# Notebook: a minibinder for poly(A) polymerase

The target was poly(A) polymerase from Enterobacteriaceae.

Target sequence: MERIIAQVLKNTDNRIRNEMRVNPAFLFAAMFWYPLLEMAQKIAQESGLAYYDAFALAMNDVLDEACRSLAIPKRLTTLTRDIWQLQLRMSRRQGKRAWKLMEHPKFRAAFDLLELRAQVENNTELQRLAQWWAEFQASAPPEQKGMLNELDDDPAPRRRRSRPRKRAPRREAPYDDRVYRAWQ

Starting binder sequence: DNEKMEKVQKEFNKKLLDLIKAFRKGELDPEEVIKAFVEIIIDIFEENGDEDDDDLFDFMFGDDDDF

Modelled complex:
Amino acid sequence: MERIIAQVLKNTDNRIRNEMRVNPAFLFAAMFWYPLLEMAQKIAQESGLAYYDAFALAMNDVLDEACRSLAIPKRLTTLTRDIWQLQLRMSRRQGKRAWKLMEHPKFRAAFDLLELRAQVENNTELQRLAQWWAEFQASAPPEQKGMLNELDDDPAPRRRRSRPRKRAPRREAPYDDRVYRAWQ
Amino acid sequence: DNEKMEKVQKEFNKKLLDLIKAFRKGELDPEEVIKAFVEIIIDIFEENGDEDDDDLFDFMFGDDDDF
């Protein structure tokens, strides 16, 4: 908690000095990130829920407590949830998912949070993910396609490739828990 | 209205820089930083907002973030 708050405040000071805009929803999402992670880990361990479900419950608990104790505006909690939920989705980049993520109104704030996390954590996989997204955003569409094709050659862990199957979209699997093992 | 939003942005930035300064001097721990930040947000809306806070909210938290 202390390292991410210190770093985000340092980054904010630099942005203001360079006459760049500072997004308050990003700051809030960054400041509460580790409390969120601690709550999600506790819920997953105590309940046996899949991590994605534990994360969703943790968001509610953290934001509900913040509303009660800090009187935060409810509209701010909506934006914060979006930024946090995008963190879970940013590792799932195959197919059209990367382009869909970039269409989200809070994608830039979510990317900034990913970069901040990569700066303060000694986590090689997180750093590679942040670098990948930085390059993807800076690339023209042919280069973006190449980057996505490379993901297929280096498949996501635990993705099923047993056979092609035609599926009606009945329900989405919310998230592949195997992808987040390294995130913990 | 552009003048209002520029004033709000300058006020927000000034309050935020004061918060950062207090943190650097050791006057605030991380939890107190969070509380002070939320109070800045509340103060901005109380001082500059009206009952229609959509325009102020969209300016402060807008969908089109500058990079």
């Amino acid at each position: 908690m202390e390292r991410i708050i210190a770093q985000v405040l340092k980054n904010t000071d630099n942005r203001i000095r360079n006459e760049m805009r500072v997004n308050p929803a990003f700051l809030f999402a960054a400041m509460f990130w580790y409390p969120l992670l601690e709550m999600a880990q506790k819920i997953a361990q105590e309940s046996g829920l899949a991590y994605y479900d534990a994360f969703a419950l943790a968001m509610n608990d953290v934001l509900d407590e913040a509303c009660r104790s800090l009187a935060i505006p409810k509209r701010l909690t909506t934006l914060t949830r979006d930024i946090w939920q995008l963190q879970l989705r940013m590792s799932r980049r195959q197919g059209k998912r990367a382009w869909k993520l970039m269409e989200h109104p809070k994608f830039r704030a979510a990317f900034d949070l990913l970069e901040l996390r990569a700066q303060v954590e000694n986590n090689t996989e997180l750093q590679r993910l942040a670098q990948w997204w930085a390059e993807f955003q800076a690339s023209a569409p042919p280069e973006q396609k190449g980057m996505l094709n490379e993901l297929d050659d280096d498949p996501a862990p635990r993705r099923r490739r047993s056979r092609p199957r035609k599926r009606a979209p009945r329900r989405e699997a919310p998230y592949d828990d195997r992808v987040y093992r390294a995130w913990q | 209205d552009n003048e209002k939003m520029e004033k709000v942005q300058k006020e927000f930035n000034k309050k935020l820089l004061d918060l950062i300064k207090a943190f650097r001097k050791g006057e605030l721990d991380p939890e107190e930083v969070i509380k002070a930040f939320v109070e800045i947000i509340i103060d901005i809306f109380e001082e500059n907002g009206d009952e229609d806070d959509d325009d102020l909210f969209d300016f402060m938290f807008g969908d089109d973030d500058d990079f």

Every structure and every binding outcome below was computed from models of the two proteins together; none was measured.

## 1. Val38→Met + Phe61→Tyr

The mutant Val38→Met + Phe61→Tyr was predicted to be neutral, so the starting design remained the best so far. On the binder's second helix, Val38 had touched target Phe28, Leu70 and Ile72; Met38 kept these and reached Phe32. On the third helix, Phe61 had sat against target Pro24, Ala25, Leu76 and Leu79, with its backbone hydrogen-bonded to Lys106. Tyr61 lost Ala25 and that hydrogen bond. Gains at one site may have offset losses at the other.

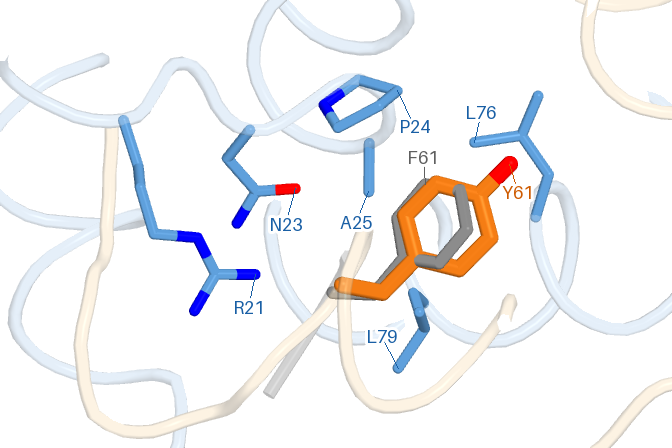
Close-up of Phe61→Tyr, with the old side chain gray, the new one orange and target residues Arg21, Asn23, Pro24, Ala25, Leu76 and Leu79 blue. In every panel, a dashed line is a polar contact in that particular model; the description keeps to bonds found in a majority of the models.

## 2. Glu31→Gln + Phe61→Met

The mutant Glu31→Gln + Phe61→Met was predicted to be beneficial. Both mutations were carried forward in the new best design so far. Glu31, on the second helix, had made only loose contact with target Met1, whereas Gln31 rested firmly against it. Met61 kept all of Phe61's contacts, including the backbone hydrogen bond to Lys106, and added Asn23. A flexible, greasy methionine probably suits this mostly nonpolar patch, but the pair was tested together, so neither mutation can claim the gain.

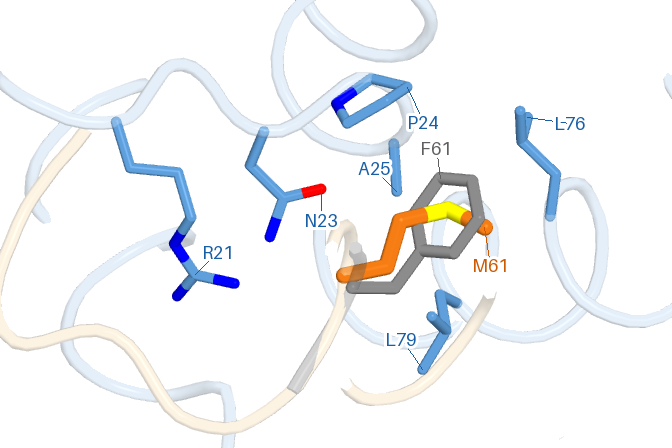
Close-up of Phe61→Met with target residues Arg21, Asn23, Pro24, Ala25, Leu76 and Leu79.

## 3. Asp64→Asn + Asp66→Gln

With Asp64→Asn + Asp66→Gln, computed binding was about unchanged, and neither mutation was kept. Both positions lie in the binder's C-terminal tail. Asp64 had formed a salt bridge with target Arg21, and Asp66 one with Arg15. The neutral replacements lost both: Asn64 hovered near Pro105, and Gln66 brushed several residues, among them Arg15, Arg21 and Asp112. The two salt bridges were probably worth little overall, perhaps because charged groups must give up water to pair.

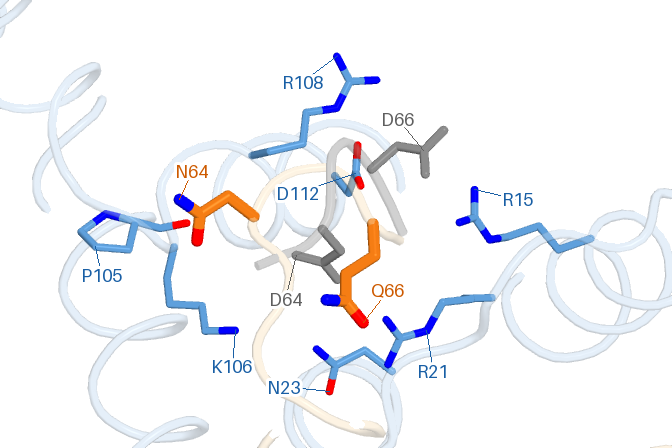
Close-up of Asp66→Gln and Asp64→Asn with target residues Arg15, Arg21, Asn23, Pro105, Lys106, Arg108 and Asp112.

## 4. Gln31→Met + Phe59→Asp

The mutant Gln31→Met + Phe59→Asp was predicted to be deleterious, and the best design so far stood. Met31 still touched target Met1, and Asp59, on the third helix, kept the backbone hydrogen bond to Arg21 that Phe59 had made. The losses lay elsewhere: binder Arg24 no longer rested on Asp13, Met61 left Leu76, and Gly62 lost its backbone hydrogen bond to Arg21. The contacts at the mutated positions do not explain the drop.

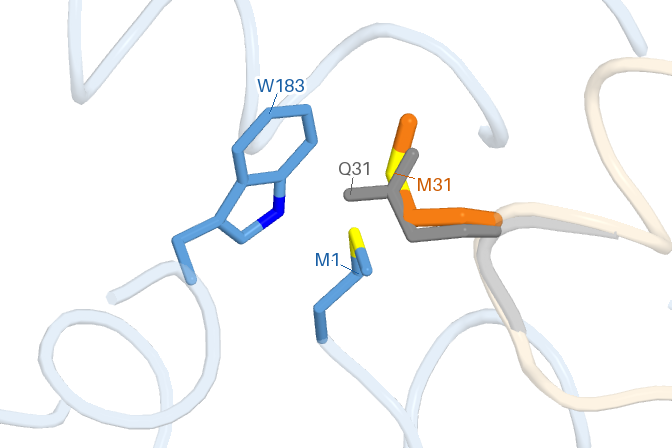
Close-up of Gln31→Met with target residues Met1 and Trp183.

## 5. Gln9→Glu + Phe67→Gln

Gln9→Glu + Phe67→Gln was expected to make no real difference, and it was set aside. On the first helix, Gln9 had only grazed target Arg21 and Val22; Glu9 formed a salt bridge with Arg21, as opposite charges would allow. At the C-terminus, Phe67 had been in contact with Asn11, Arg15, Val22, Phe26, Leu27 and Asp112. Gln67 kept Phe26 and Asp112, and its side chain hydrogen-bonded to the backbone of Asn23. The new polar contacts may have paid for the lost aromatic ones.

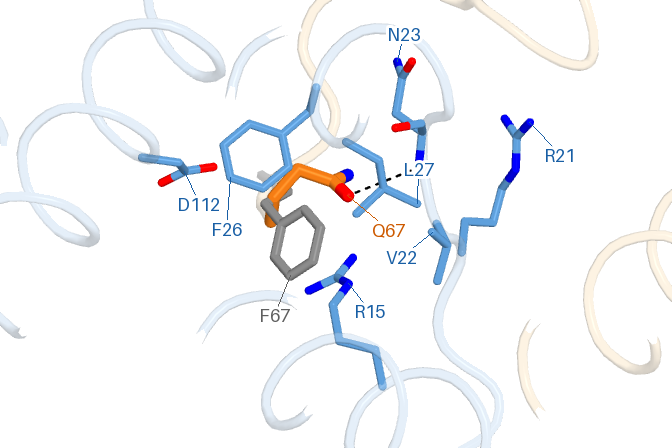
Close-up of Phe67→Gln with target residues Arg15, Arg21, Val22, Asn23, Phe26, Leu27 and Asp112.

## 6. Gln31→Ile + Phe37→Ile

The modelled interface deteriorated with Gln31→Ile + Phe37→Ile, so neither mutation was carried forward. Ile31 held target Met1 more loosely than Gln31 had. Phe37, in the middle of the second helix, had sat against Leu27, Phe28 and Met31; Ile37 kept Leu27 and Met31 but lost Phe28. The smaller, non-aromatic side chain likely filled this greasy site less well, though the change at 31 may also have contributed.

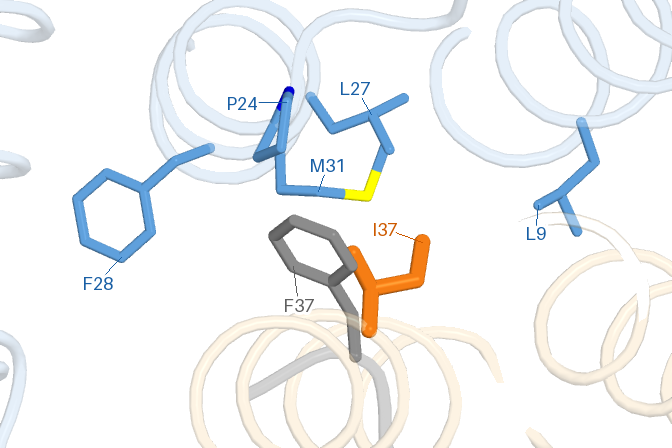
Close-up of Phe37→Ile with target residues Leu9, Pro24, Leu27, Phe28 and Met31.

## 7. Phe23→Asp + Phe67→Leu

Phe23→Asp + Phe67→Leu was expected to hurt, and the best design so far was unchanged. Phe23, on the first helix, had lain against target Ala6 and Leu9; Asp23 kept only Leu9. Leu67 lost all of Phe67's side-chain contacts, leaving a backbone hydrogen bond to Arg15. A negative charge beside alanine and leucine is a poor match and a likely part of the cost, but the effects of the two mutations cannot be separated.

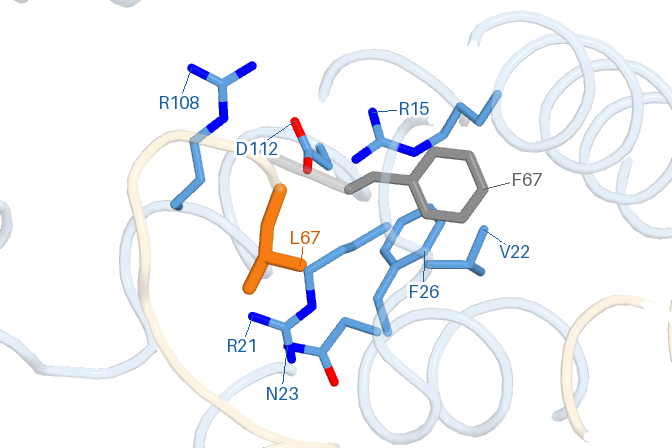
Close-up of Phe67→Leu with target residues Arg15, Arg21, Val22, Asn23, Phe26, Arg108 and Asp112.

## 8. Phe57→Met + Phe67→Met

Computed binding stayed about level for Phe57→Met + Phe67→Met, which was not adopted. On the third helix, Met57 kept the contacts of Phe57 with target Pro73 and Arg75. Met67 held on to Asn11, Arg15 and Phe26, added Thr12, and kept a backbone hydrogen bond to Asp112 while gaining one with Asn23. Methionine is long and nonpolar, which probably let it stand in for phenylalanine at both sites. Binder Asp64 lost its salt bridge with Arg21, at no visible cost.

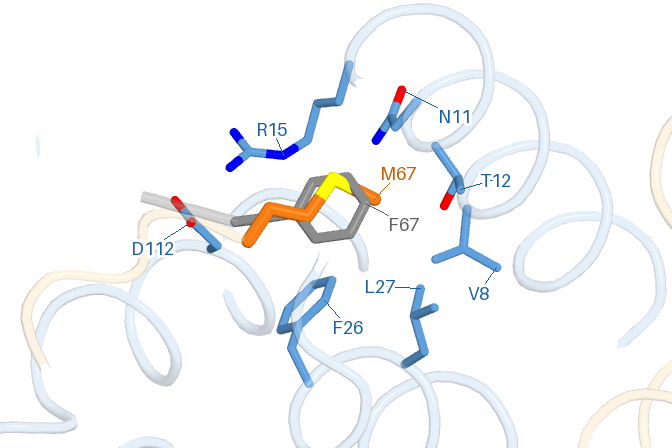
Close-up of Phe67→Met with target residues Val8, Asn11, Thr12, Arg15, Phe26, Leu27 and Asp112.

## 9. Phe57→Ile + Asp64→Ser

The mutant Phe57→Ile + Asp64→Ser was predicted to be neutral, leaving the best design so far in place. Ile57 kept target Pro73 and Arg75 and added Leu76. Ser64 had no steady partner, so the salt bridge between Asp64 and Arg21 was gone. Binder Asp54 also exchanged its salt bridge with Arg75 for plain contact. Position 57 apparently did not need an aromatic ring, since a smaller nonpolar side chain covered the same residues.

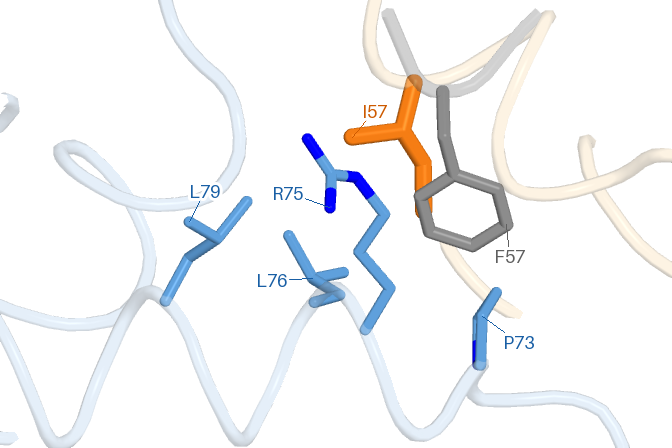
Close-up of Phe57→Ile with target residues Pro73, Arg75, Leu76 and Leu79.

## 10. Phe23→Leu + Phe45→Tyr

Phe23→Leu + Phe45→Tyr was predicted to be strongly deleterious, and both mutations were dropped. Tyr45, late in the second helix, still touched target Pro73 as Phe45 had. Leu23 lost Ala6 and only grazed Leu9. Nearby, binder Pro30 came away from Ile5 and Val33 from Leu9. Leucine is smaller than phenylalanine and probably left this greasy site underfilled; the contacts point to position 23, though the pair was not split.

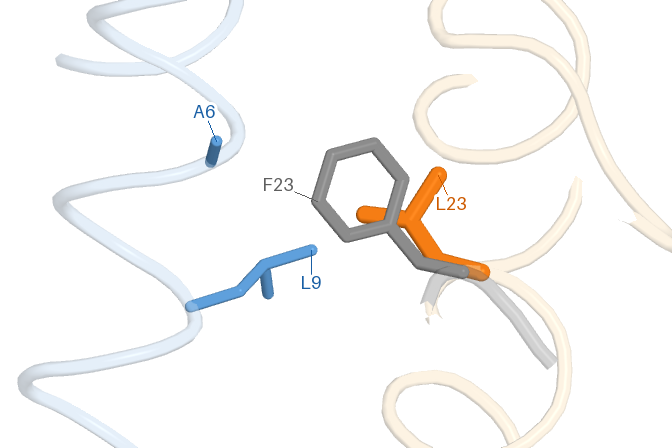
Close-up of Phe23→Leu with target residues Ala6 and Leu9.

## 11. Phe37→Arg + Ile42→Leu

With Phe37→Arg + Ile42→Leu, computed binding went down by a large margin, and the best design so far stood. The modelling could not settle on a reliable placement for this mutant, so it offers no new contacts to compare. Phe37 had been buried against target Leu27, Phe28 and Met31, while Ile42 had only grazed Leu70 and Ala71. A positive charge among such nonpolar neighbors is the likelier problem, but this remains an inference.

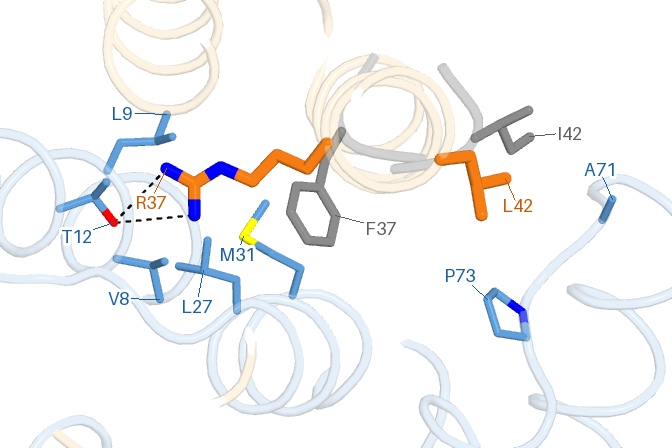
Close-up of Phe37→Arg and Ile42→Leu with target residues Val8, Leu9, Thr12, Leu27, Met31, Ala71 and Pro73.

## 12. Asp66→Pro + Phe67→Gln

Asp66→Pro + Phe67→Gln was predicted to be neutral and was not carried forward. Pro66 kept contact with target Arg108 but, having no charge, gave up the salt bridge of Asp66 with Arg15. Gln67 made only passing contact with Arg15, far less than Phe67 had. Binder Asp64 and Gly62 also lost their links to Arg21. So much contact vanished from the tail that the contacts do not explain why the prediction held steady.

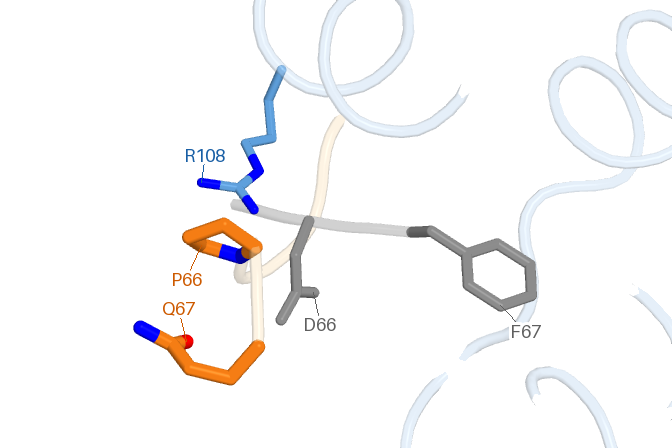
Close-up of Phe67→Gln and Asp66→Pro with target residue Arg108, the old binder laid onto the new pose.

## 13. Val38→Leu + Phe67→Gln

For Val38→Leu + Phe67→Gln, no clear change in binding was expected, and the best design so far remained. Val38 had touched target Phe32 and Leu70; the larger Leu38 kept both and added Phe28 and Ile72. Gln67 rested on Arg15, Asn23 and Phe26, and its side chain hydrogen-bonded to the backbone of Asn23. The extra nonpolar contact at 38 may have balanced what the tail gave up.

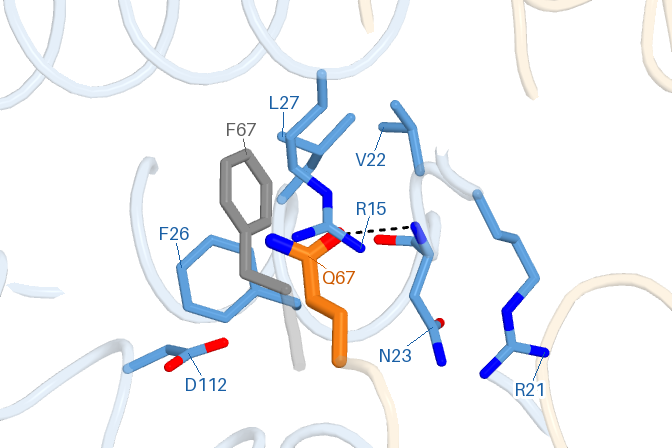
Close-up of Phe67→Gln with target residues Arg15, Arg21, Val22, Asn23, Phe26, Leu27 and Asp112.

## 14. Ile42→Asp + Asp66→Gln

The mutant Ile42→Asp + Asp66→Gln came out neutral in the predictions, and neither mutation was kept. Ile42, toward the end of the second helix, had only loose contact with target Leu70 and Ala71. Asp42 rested on Leu70, and its side chain hydrogen-bonded to the backbone of Ala71. Gln66 lost the salt bridge with Arg15 and brushed several residues instead. Ile42 had little greasy contact to lose, which may be why a charge was tolerated there.

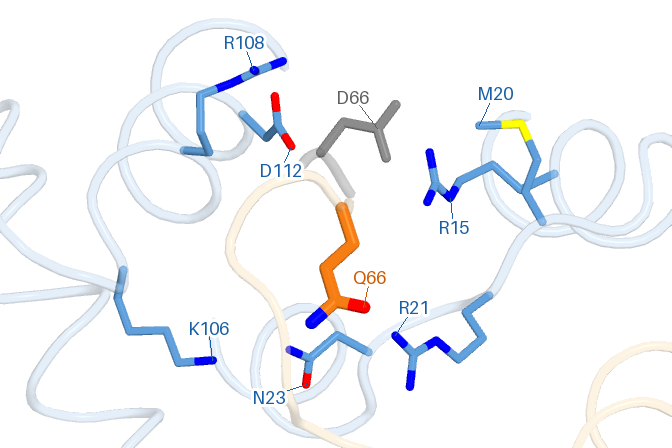
Close-up of Asp66→Gln with target residues Arg15, Met20, Arg21, Asn23, Lys106, Arg108 and Asp112.

## 15. Arg24→Lys + Ile34→Val

Arg24→Lys + Ile34→Val was predicted to be neutral, so the best design so far was retained. On the first helix, Lys24 kept Arg24's salt bridge with target Asp13, and also its unfavorable closeness to the like-charged Arg17. On the second helix, Val34 still touched Met31 and Phe32 but lost Ile5. Both replacements were conservative, keeping charge at 24 and a nonpolar side chain at 34, which probably explains the small effect.

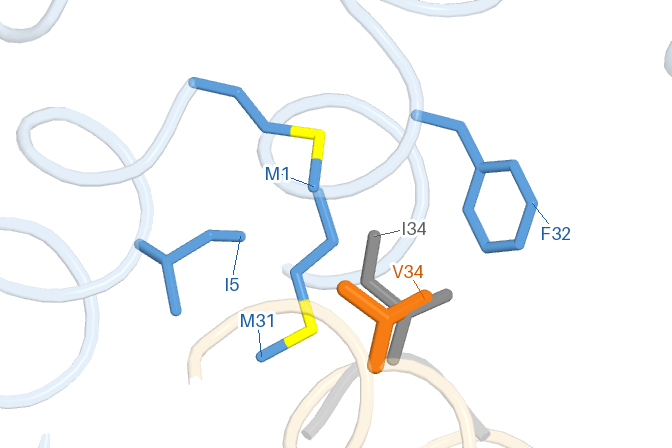
Close-up of Ile34→Val with target residues Met1, Ile5, Met31 and Phe32.

## 16. Arg24→Tyr + Phe59→Tyr

Computed binding held about steady with Arg24→Tyr + Phe59→Tyr, and the mutant was set aside. Tyr24 lost the salt bridge with target Asp13 and only skimmed Leu9, Lys10 and Asp13. Tyr59 kept the backbone hydrogen bond to Arg21. Losing the attraction to Asp13 may have been offset by removing the repulsion from nearby Arg17.

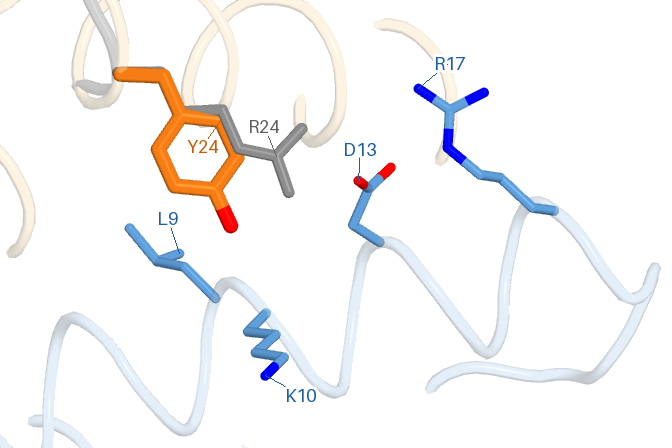
Close-up of Arg24→Tyr with target residues Leu9, Lys10, Asp13 and Arg17.

## 17. Asp54→Trp + Phe67→Leu

The mutant Asp54→Trp + Phe67→Leu was predicted to be deleterious, and the best design so far was kept. At the start of the third helix, Asp54 had formed a salt bridge with target Arg75; Trp54 lay against Arg75 without the charge pairing. Leu67 only skimmed Arg15, Met20 and Arg108, losing Phe67's broad contact. Either loss could have contributed, and the pair does not show which mattered more.

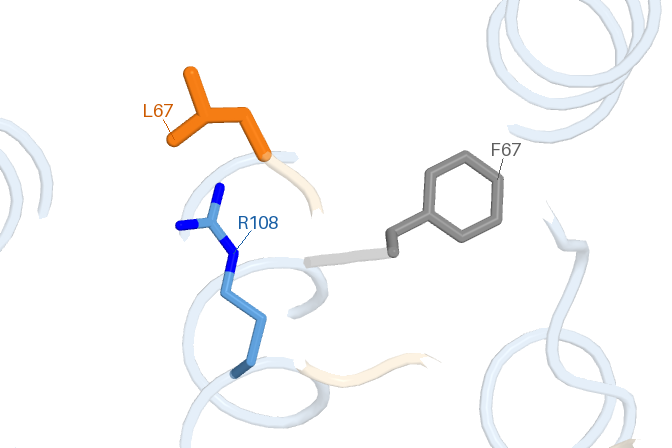
Close-up of Phe67→Leu with target residue Arg108, the old binder laid onto the new pose.

## 18. Phe57→Glu + Asp58→Glu

The modelled interface improved with Phe57→Glu + Asp58→Glu, and both mutations were carried forward into a new best design so far. Phe57 had rested on target Pro73 and Arg75; Glu57 kept Arg75 and formed a salt bridge with it. Asp58 and Asp54 gave up their own salt bridges with Arg75, and Glu58 sat loosely near Arg21. An acid at 57 plausibly suits the positive Arg75, but the two mutations were not tested apart.

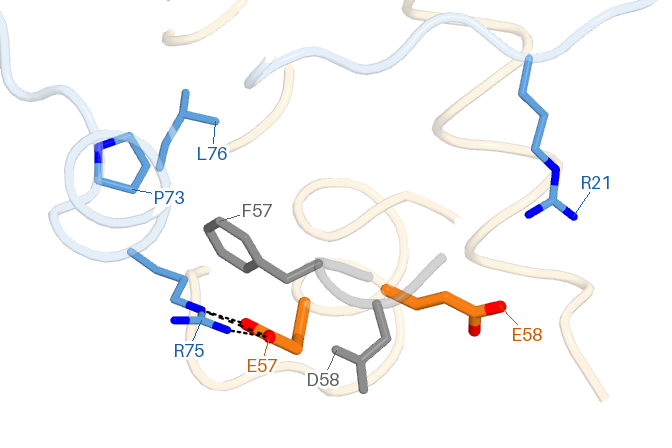
Close-up of Phe57→Glu and Asp58→Glu with target residues Arg21, Pro73, Arg75 and Leu76.

## Final design

The overall best was the design carrying Glu31→Gln, Phe57→Glu, Asp58→Glu and Phe61→Met. It was predicted to bind far better than the starting design.

Final binder sequence: DNEKMEKVQKEFNKKLLDLIKAFRKGELDPQEVIKAFVEIIIDIFEENGDEDDDDLEEFMMGDDDDF

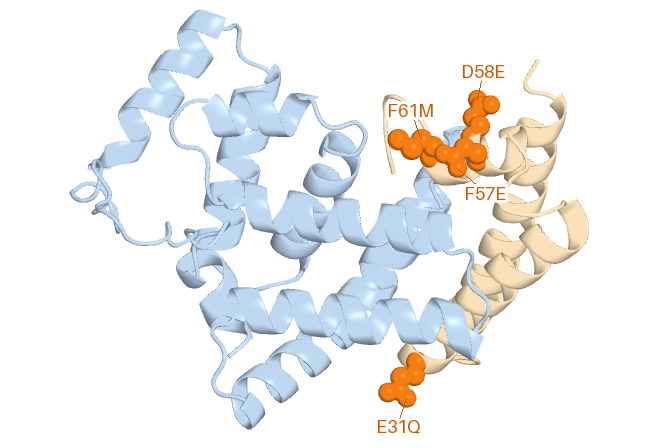
The whole final complex, with the target pale blue, the binder pale orange and the side chains that differ from the start shown as orange spheres.

## What this target wants from a binder

The predictions favor a greasy core on the binder's first two helices. Phe23 against target Ala6 and Leu9, and Phe37 against Leu27, Phe28 and Met31, are the positions to protect: every mutant that changed either was predicted to be worse, whether the replacement was smaller or charged, though always alongside a second mutation. Positions 34 and 38 also face nonpolar residues but tolerated other nonpolar side chains.

On the third helix, methionine at 61 is favored against the patch around Pro24 and Leu79, and an acid at 57 is favored beside Arg75. Each came with a partner mutation, so the credit is shared. At 31, glutamine beside Met1 is the choice to keep; methionine and isoleucine appeared there only in mutants predicted to be worse, again with partners.

The tail is more forgiving. Losing the acids at 64 and 66 was predicted to be neutral, as was replacing Phe67 with glutamine or methionine. Leucine at 67 is best avoided for now, since both mutants carrying it were predicted to be worse, but their other mutations may be to blame. Arg24's salt bridge with Asp13 also looks dispensable. Overall, the predictions favor keeping large aromatic side chains in the greasy core, placing acids near Arg75, and not counting on every salt bridge to add binding.